Interviewer: The target is an archaeal transcription regulator AsnC/Lrp ligand binding domain-containing protein: MVRGHILITTAPGEMRDIRERIESLSNIKSVEMVTGPYDLIAQAEAEDLSTLTSTVLDNIRHITGVLDTTTCVVIE

The starting antibody Fv, numbered sequentially along each chain, is: VH: QVQLVQSGAEVKKPGASVKVSCKASGYTFTKYAINWVRQAPRQGLEWMGMILPGSGYTRYAQKFKDRVTMTRDTSTSTVYMELSSLRSEDTAVYYCARAARYGFLEYIAYWGQGTLVTVSS VL: DIVMTQTPLSLSVTPGQPASISCRSSESLTLSDGNSVLYWYLHKPGQPPQLLIYLASNRASGVPDRFSGSGSGTDFTLKISRVEAEDVGVYYCMQSYDYPDTFGGGTKVEIK

The predicted pose of the binder on its target:
């Protein structure tokens, strides 16, 4: 199992809709709306790094209104 | 049923602006992006940009970003595309088009009837 | 920007004969799940464009089964098994893998 934090910036006013769409992904355990330089932080668990990467690239980054993502893989 | 009805044809002089309207019906207006695509005479289709009607967020093709403004009025379910500093090469049919979804992928699926804008001296 | 190249530029087809249109992208359009973010549109004179094929191979609602799409990576094909008079127009491929959305140059299909 690989765990990651996906740090997401969104278009203003789209955070709630984007959060709901991301929460529907099976590899996403939670999505929180945050203050600071990001708008959402998603907690992901996947079988391997490839699955975690495809969750970001194939799903999250294709949501209209997602501006940028940064994936922080948990090493411990 | 999804319908996109655009404003009528326009004739403009170089240097003027044009504002094309696109009234949406048959779906939840704020749920889907509206794209703008144009076609100049004997040319292909060219994506200009999009608007998310819920938030008003826009993204423009680099070519148009200094001259295009896309807006919406949620009370009338209408989006607008305004193109300024018109040139003769802006003569084209302008389409609004609604996105559809497959999973998290979005794609242009439902088109308005088009609006001819003619720029001539 | 992803460049989309269509061939041929035009086709003149006898009614009832097959037609094949090629689309090539400057970058792979295929996601890790095998889906390709590639679409086909038909633009008939005096009408708005209409969606024919989404995600390279899926027919849109109401599109006859004589239309089929195939391909992956950078190479895609639209086939019409029997060209009908109503199929006349300009066919465009379009990618939505990365912004900006970009269209191929178009393939004009005519009846002989």
């Amino acid at each position: 199992m690989v765990r990651g934090h996906i740090l997401i910036t969104t278009a203003p006013g789209e955070m709630r809709d984007i959060r709901e769409r991301i929460e529907s992904l099976s590899n996403i355990k939670s999505v929180e709306m945050v203050t600071g330089p990001y708008d959402l932080i998603a907690q992901a668990e996947a079988e391997d790094l490839s699955t975690l990467t495809s969750t970001v690239l194939d799903n999250i980054r294709h949501i209209t209104g997602v501006l940028d993502t940064t994936t922080c893989v948990v090493i411990e | 049923q999804v319908q996109l009805v655009q404003s009528g044809a326009e004739v403009k002089k170089p240097g003027a602006s044009v504002k094309v309207s696109c009234k949406a019906s048959g779906y939840t207006f704020t749920k889907y992006a509206i794209n703008w695509v144009r076609q100049a005479p004997r040319q292909g289709l060219e994506w200009m940009g999009m608007i998310l009607p819920g938030s008003g967020y826009t993204r423009y093709a680099q070519k148009f970003k200094d001259r295009v403004t896309m807006t919406r009025d949620t009370s009338t379910s209408t989006v607008y595309m305004e193109l300024s500093s018109l040139r003769s090469e802006d003569t084209a049919v302008y389409y609004c088009a609604r996105a559809a979804r497959y999973g998290f992928l979005e794609y242009i699926a439902y088109w308005g009837q088009g609006t001819l804008v003619t720029v001539s001296s | 920007d992803i460049v989309m190249t269509q061939t041929p530029l035009s086709l003149s087809v006898t009614p009832g004969q097959p037609a094949s249109i090629s689309c090539r992208s400057s970058e792979s359009l295929t996601l890790s799940d095998g889906n390709s973010v590639l679409y086909w549109y038909l633009h008939k004179p005096g009408q708005p464009p209409q969606l024919l094929i989404y995600l390279a191979s899926n027919r849109a609602s109401g599109v006859p089964d004589r239309f089929s799409g195939s391909g992956s990576g950078t190479d895609f094909t639209l086939k019409i098994s029997r060209v009908e008079a109503e199929d006349v127009g300009v066919y465009y491929c379009m990618q939505s893998y990365d912004y900006p959305d970009t269209f191929g140059g178009g393939t004009k299909v005519e009846i002989k």

Designer: All structures and binding outcomes here are computer predictions, with nothing measured.

Interviewer: With H: and L: marking the antibody's heavy and light chains, and target residues unprefixed, what does H:Phe104Asp do?

Designer: It ranks worse. In the parent sequence, this CDR-H3 ring lies against Arg21, Leu25, Asn59 and Ile63. The variant cannot be placed reliably, but a small, charged side chain probably suits that partly hydrophobic patch poorly.

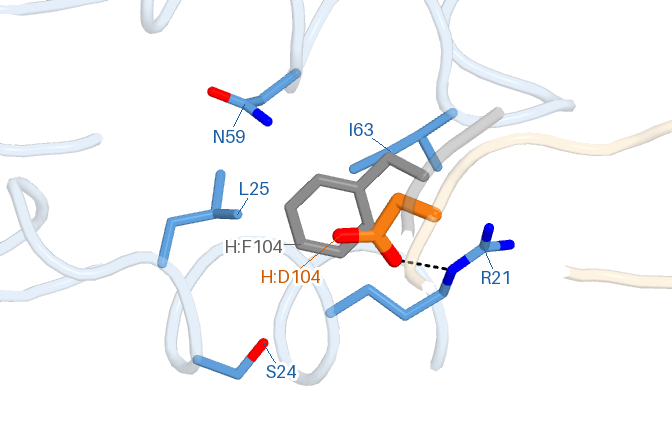
H:Phe104Asp is shown with the old side chain gray, the new one orange, and target residues including Arg21, Leu25, Asn59 and Ile63 blue. The close-ups each come from a single predicted structure, whose polar contacts are dashed; the discussion ignores those that don't recur across predictions.

Interviewer: And H:Tyr57Ser, in CDR-H2?

Designer: Computed binding goes down, so tyrosine stays. Its ring covers Ala11 and Leu67, nonpolar residues that serine is presumably too small to span, though the variant's structure is uncertain.

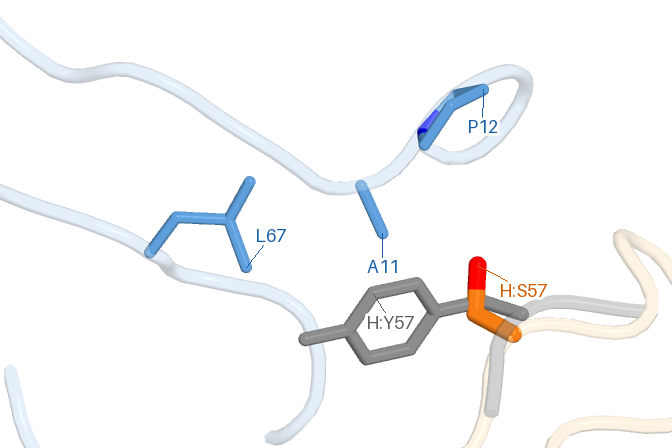
H:Tyr57Ser is shown beside Ala11, Pro12 and Leu67.

Interviewer: What about H:Ser55Gly, in the same loop?

Designer: It is predicted to bind more tightly and becomes the parent sequence. Serine rests on Gly13 and Glu14 and hydrogen bonds to the latter; glycine keeps only the backbone bond to Glu14. Elsewhere, H:Arg101 gains a salt bridge to Asp17, H:Glu106 settles against Arg21, and H:Phe104 trades packing on Arg21 for a backbone hydrogen bond. A like-charge encounter between L:Asp33 and Asp58 also disappears. Removing the side chain may let the whole antibody seat better.

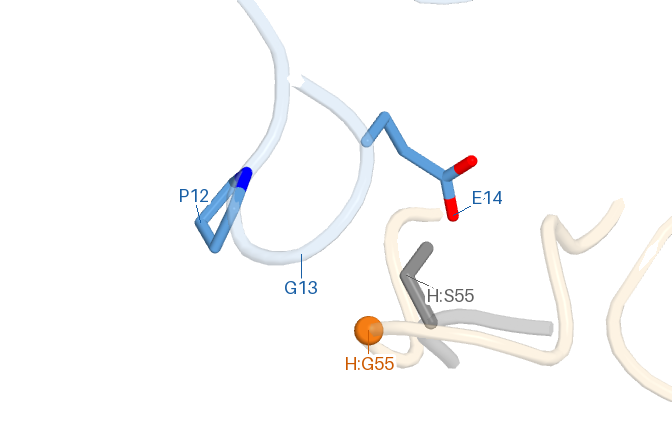
H:Ser55Gly appears with Pro12, Gly13 and Glu14.

Interviewer: How does H:Gly55Ile compare?

Designer: It ranks far worse and is dropped. Glycine brings the backbone within bonding distance of Glu14, whereas isoleucine yields no dependable arrangement. A bulky, branched residue likely obstructs that close approach.

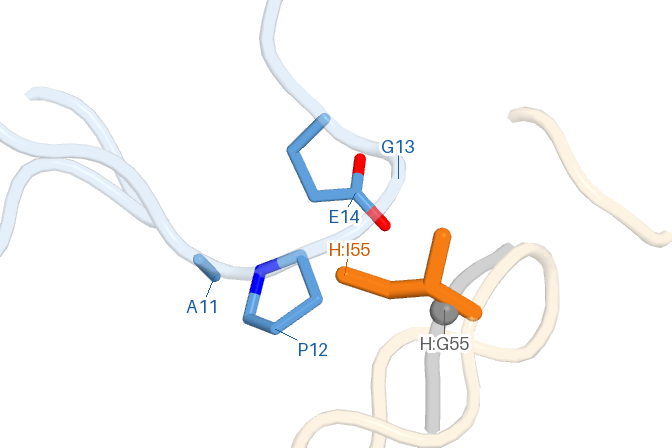
H:Gly55Ile is laid onto the earlier design's pose beside Ala11, Pro12, Gly13 and Glu14.

Interviewer: What happens with H:Phe104Tyr?

Designer: Computed binding goes up, and the mutation is carried forward. Tyrosine preserves the contacts with Leu25, Asn59 and Ile63 and the backbone bond to Arg21, while reaching His62 and hydrogen bonding to Asn59. H:Gly55 also gains a bond between its backbone and that of Pro12. The patch seems to suit a hydrophobic ring with a polar tip.

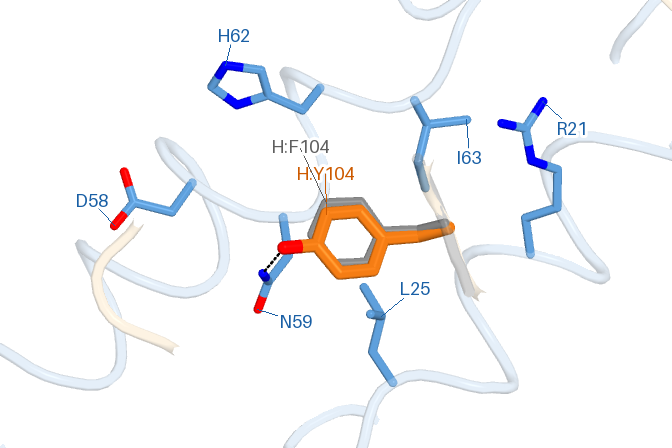
H:Phe104Tyr is drawn among Arg21, Leu25, Asn59, His62 and Ile63.

Interviewer: And the charge reversal H:Arg101Glu, in CDR-H3?

Designer: That is predicted to diminish binding, so arginine remains. Arginine pairs with Asp17 but sits close to the positive Arg21. Glutamate pairs with Arg21 instead, giving up Asp17, and H:Tyr104 loses its backbone bond to Arg21. Those losses apparently outweigh the relief of repulsion.

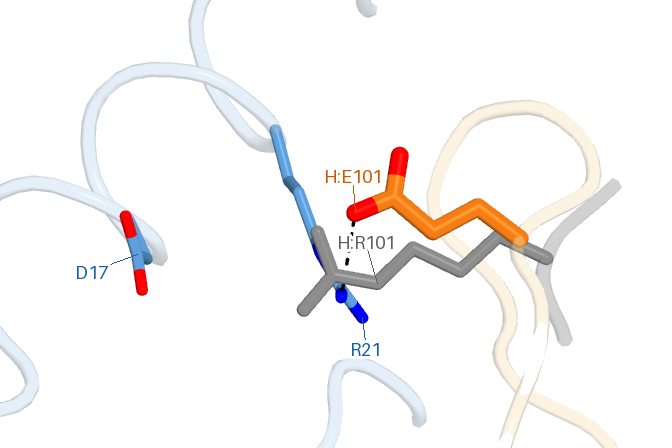
H:Arg101Glu is shown with Asp17 and Arg21.

Interviewer: On the light chain, what does L:Ser32His do?

Designer: It ranks about the same and is not kept. Histidine retains both the backbone and side-chain hydrogen bonding from this CDR-L1 position to Asp58, and adds packing against Ser54 and Asp58. Loss of the bond between H:Gly55 and Pro12 may offset that.

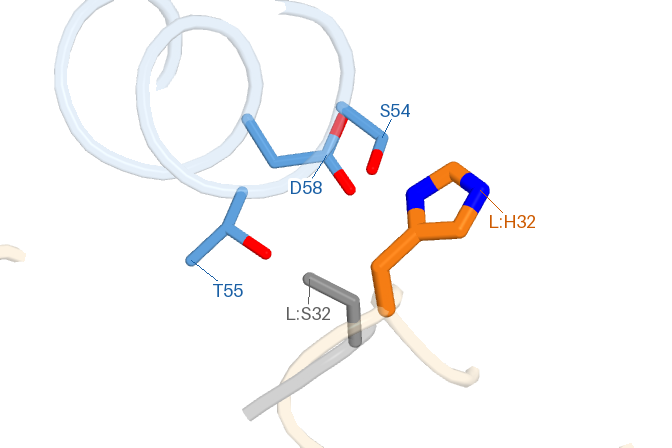
L:Ser32His appears beside Ser54, Thr55 and Asp58.

Interviewer: How does the pair H:Gly54Lys+H:Arg101Ser fare?

Designer: Computed binding hardly moves, and the parent sequence stands. H:Lys54 replaces glycine's backbone bond to Glu14 with contact on Gly13 and a salt bridge to Asp17. H:Ser101 gives up the Asp17 bridge but hydrogen bonds to Arg21 without repelling it. The bonds from H:Gly55 to Pro12 and H:Glu106 to Thr64 are lost. Lysine may take over arginine's role at Asp17, though this step cannot separate the two mutations.

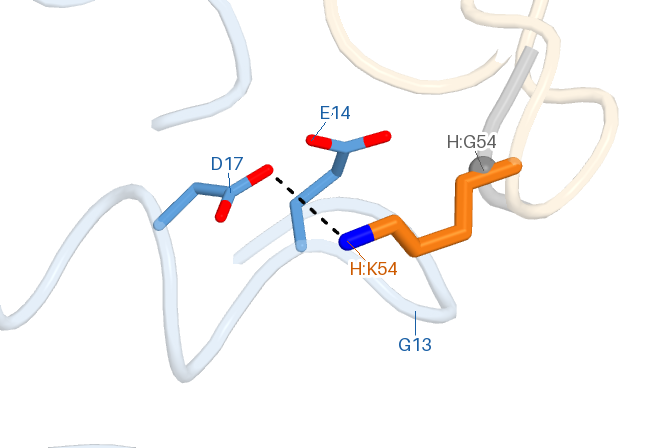
H:Gly54Lys is shown with Gly13, Glu14 and Asp17.

Interviewer: What about H:Tyr57Phe?

Designer: The ranking is essentially unchanged, so tyrosine stays. Phenylalanine covers Ala11 and Leu67 too, although H:Gly55 loses its bond to Pro12. Taken with the serine variant, this suggests that the ring matters more than the hydroxyl.

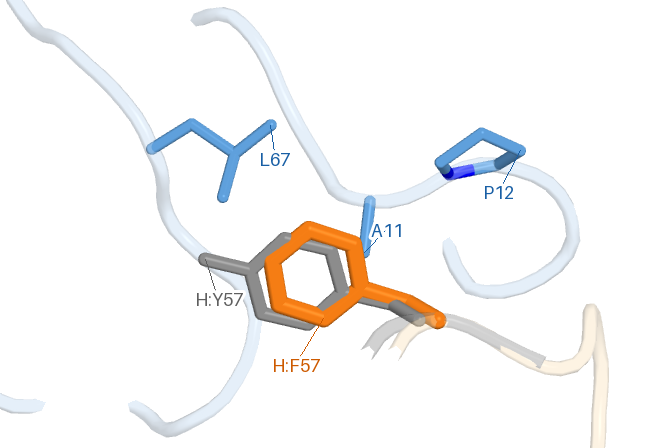
H:Tyr57Phe is drawn beside Ala11, Pro12 and Leu67.

Interviewer: And H:Glu106Gln, in CDR-H3?

Designer: It is predicted to bind much more weakly and is discarded. Glutamate lies against Arg21 and Thr64, making a salt bridge to the first and a hydrogen bond to the second. Glutamine only grazes them. H:Arg101 also stops packing against Arg21, and a new bridge from H:Lys31 to Glu20 does not compensate. Since glutamine is similar in size, the missing charge is the likely cause.

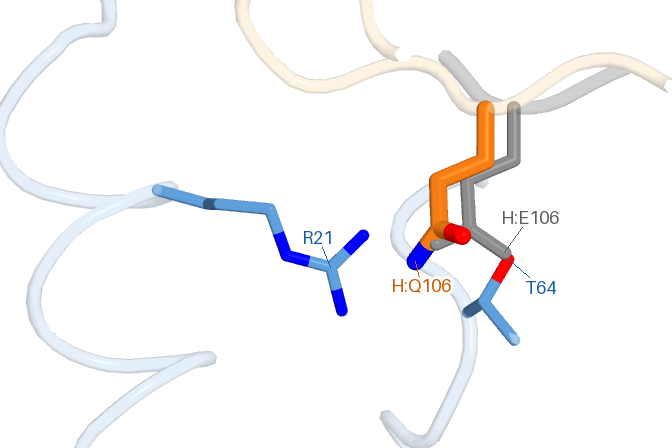
H:Glu106Gln appears with Arg21 and Thr64.

Interviewer: What comes of H:Gly54Ala+H:Glu106Asp?

Designer: The pair is predicted to boost binding, and both mutations join the parent sequence. H:Ala54 touches Gly13 in place of the backbone bond to Glu14. H:Asp106 no longer packs against Arg21, but keeps that salt bridge and its hydrogen bond and contact with Thr64. The shorter acid evidently still reaches, but neither mutation can be credited alone.

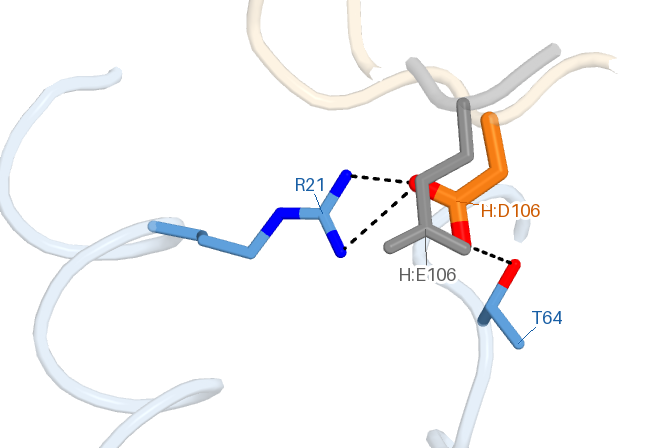
H:Glu106Asp is shown with Arg21 and Thr64.

Interviewer: Back in CDR-H2, what does H:Leu52Asp do?

Designer: Computed binding goes down sharply, so leucine is retained. It rests on Glu14 and Thr64, while aspartate loses Thr64 and puts a negative charge beside Glu14. Repulsion and lost packing probably both contribute.

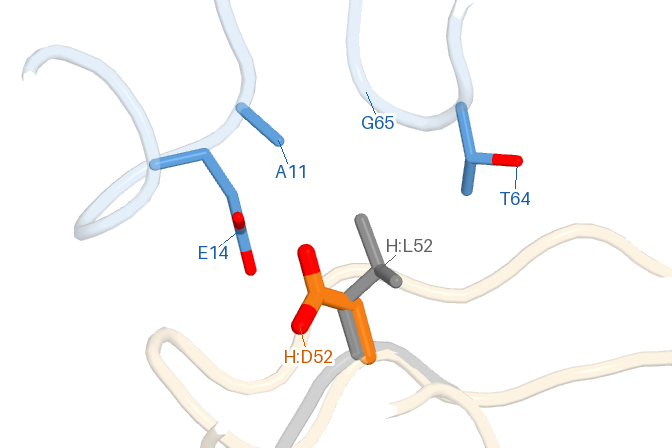
H:Leu52Asp is drawn among Ala11, Glu14, Thr64 and Gly65.

Interviewer: And L:Tyr97Arg, in CDR-L3?

Designer: It ranks about level with the parent sequence, which stays. Either residue makes a backbone hydrogen bond to His62, which may explain why the side chain matters little.

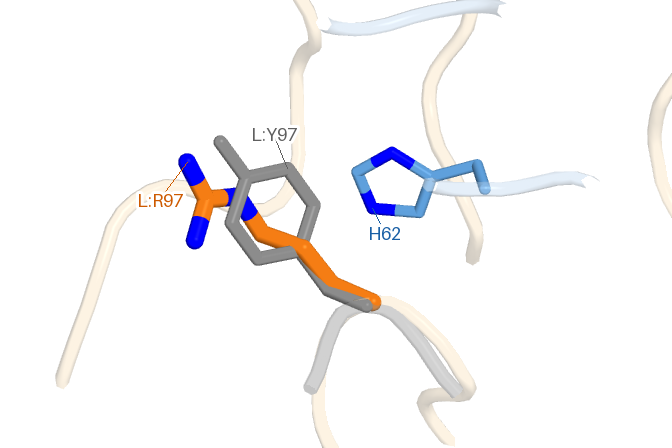
L:Tyr97Arg appears beside His62.

Interviewer: How about H:Leu105His?

Designer: That variant is predicted to bind more weakly and is set aside. This CDR-H3 leucine leans on His62, whereas histidine only brushes His62 and Arg21. L:Asp33 also loses a hydrogen bond to Asn59. A flat, polar ring seems to fit here less well than an aliphatic side chain.

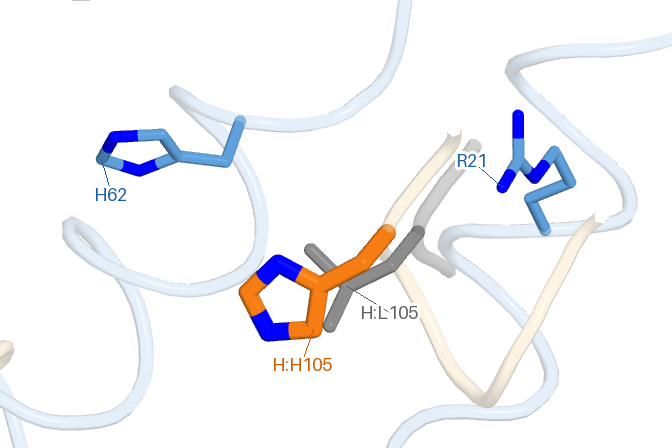
H:Leu105His is shown with Arg21 and His62.

Interviewer: What does L:Leu31Thr change?

Designer: It ranks worse, so leucine stays. The contact from this CDR-L1 position moves from Asp58 to His62, while L:Ser32 gains contact with Thr55 and L:Asp98 forms a salt bridge with Arg61. Given those gains, the contacts do not readily explain the result.

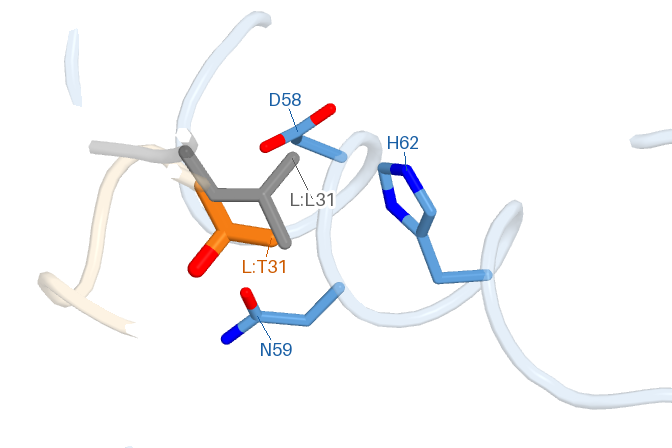
L:Leu31Thr is drawn beside Asp58, Asn59 and His62.

Interviewer: And H:Ala54Tyr+H:Tyr104Asp?

Designer: Together they are predicted to diminish binding greatly, and neither is kept. H:Tyr54 touches Gly13 as alanine does. H:Asp104 retains Leu25, Ile63 and the backbone bond to Arg21 but loses Asn59 and His62, and L:Asp33 loses its bond to Asn59. A charge against hydrophobic residues is a plausible cause, consistent with the first step, though H:Tyr54 may contribute.

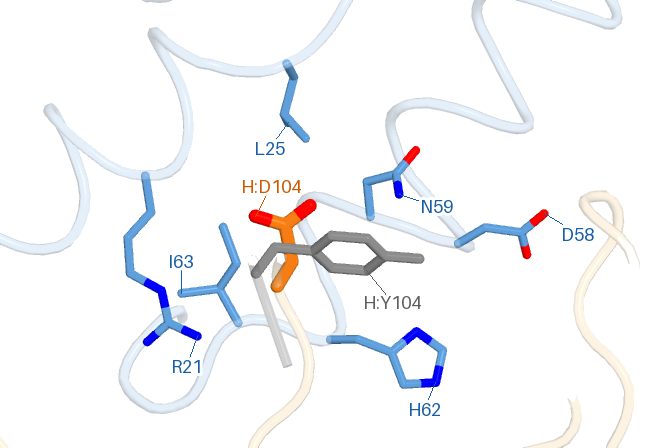
H:Tyr104Asp appears among Arg21, Leu25, Asn59, His62 and Ile63.

Interviewer: Which variant ranks best overall?

Designer: The one carrying H:Gly54Ala+H:Ser55Gly+H:Phe104Tyr+H:Glu106Asp. It ranks far better than the start, and its interface is predicted with confidence: VH: QVQLVQSGAEVKKPGASVKVSCKASGYTFTKYAINWVRQAPRQGLEWMGMILPAGGYTRYAQKFKDRVTMTRDTSTSTVYMELSSLRSEDTAVYYCARAARYGYLDYIAYWGQGTLVTVSS VL: DIVMTQTPLSLSVTPGQPASISCRSSESLTLSDGNSVLYWYLHKPGQPPQLLIYLASNRASGVPDRFSGSGSGTDFTLKISRVEAEDVGVYYCMQSYDYPDTFGGGTKVEIK

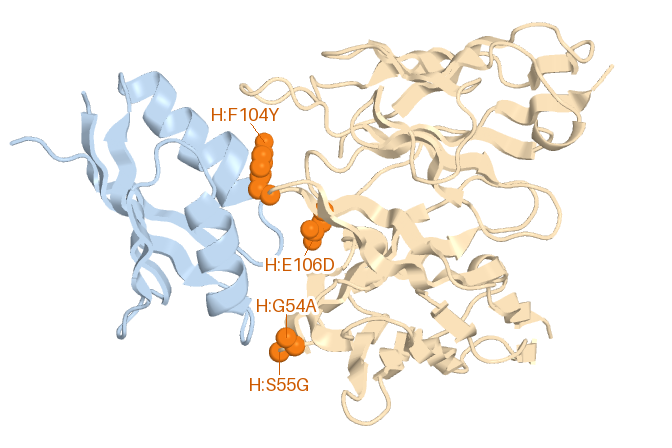
The final complex is shown with the target pale blue, the binder pale orange, and side chains that differ from the start as orange spheres.

Interviewer: So what does this target want from a binder?

Designer: In CDR-H3, the predictions favor an aromatic residue at H:104, preferably tyrosine, to cover Leu25 and Ile63 and bond to Asn59. They also favor an acid at H:106 for Arg21 and Thr64, leucine at H:105 against His62, and probably a positive charge near Asp17, as H:Arg101 supplies.

In CDR-H2, they favor leucine at H:52, glycine at H:55 and a ring at H:57 over Ala11 and Leu67. Alanine at H:54 is supported only alongside H:Asp106. On the light chain, leucine is preferred at L:31, while L:32 and L:97 tolerate the replacements tried.

The changes to avoid are aspartate at H:52 or H:104, glutamate at H:101, bulk at H:55, loss of the charge at H:106, and polar replacements that give up the packing at H:57, H:105 or L:31.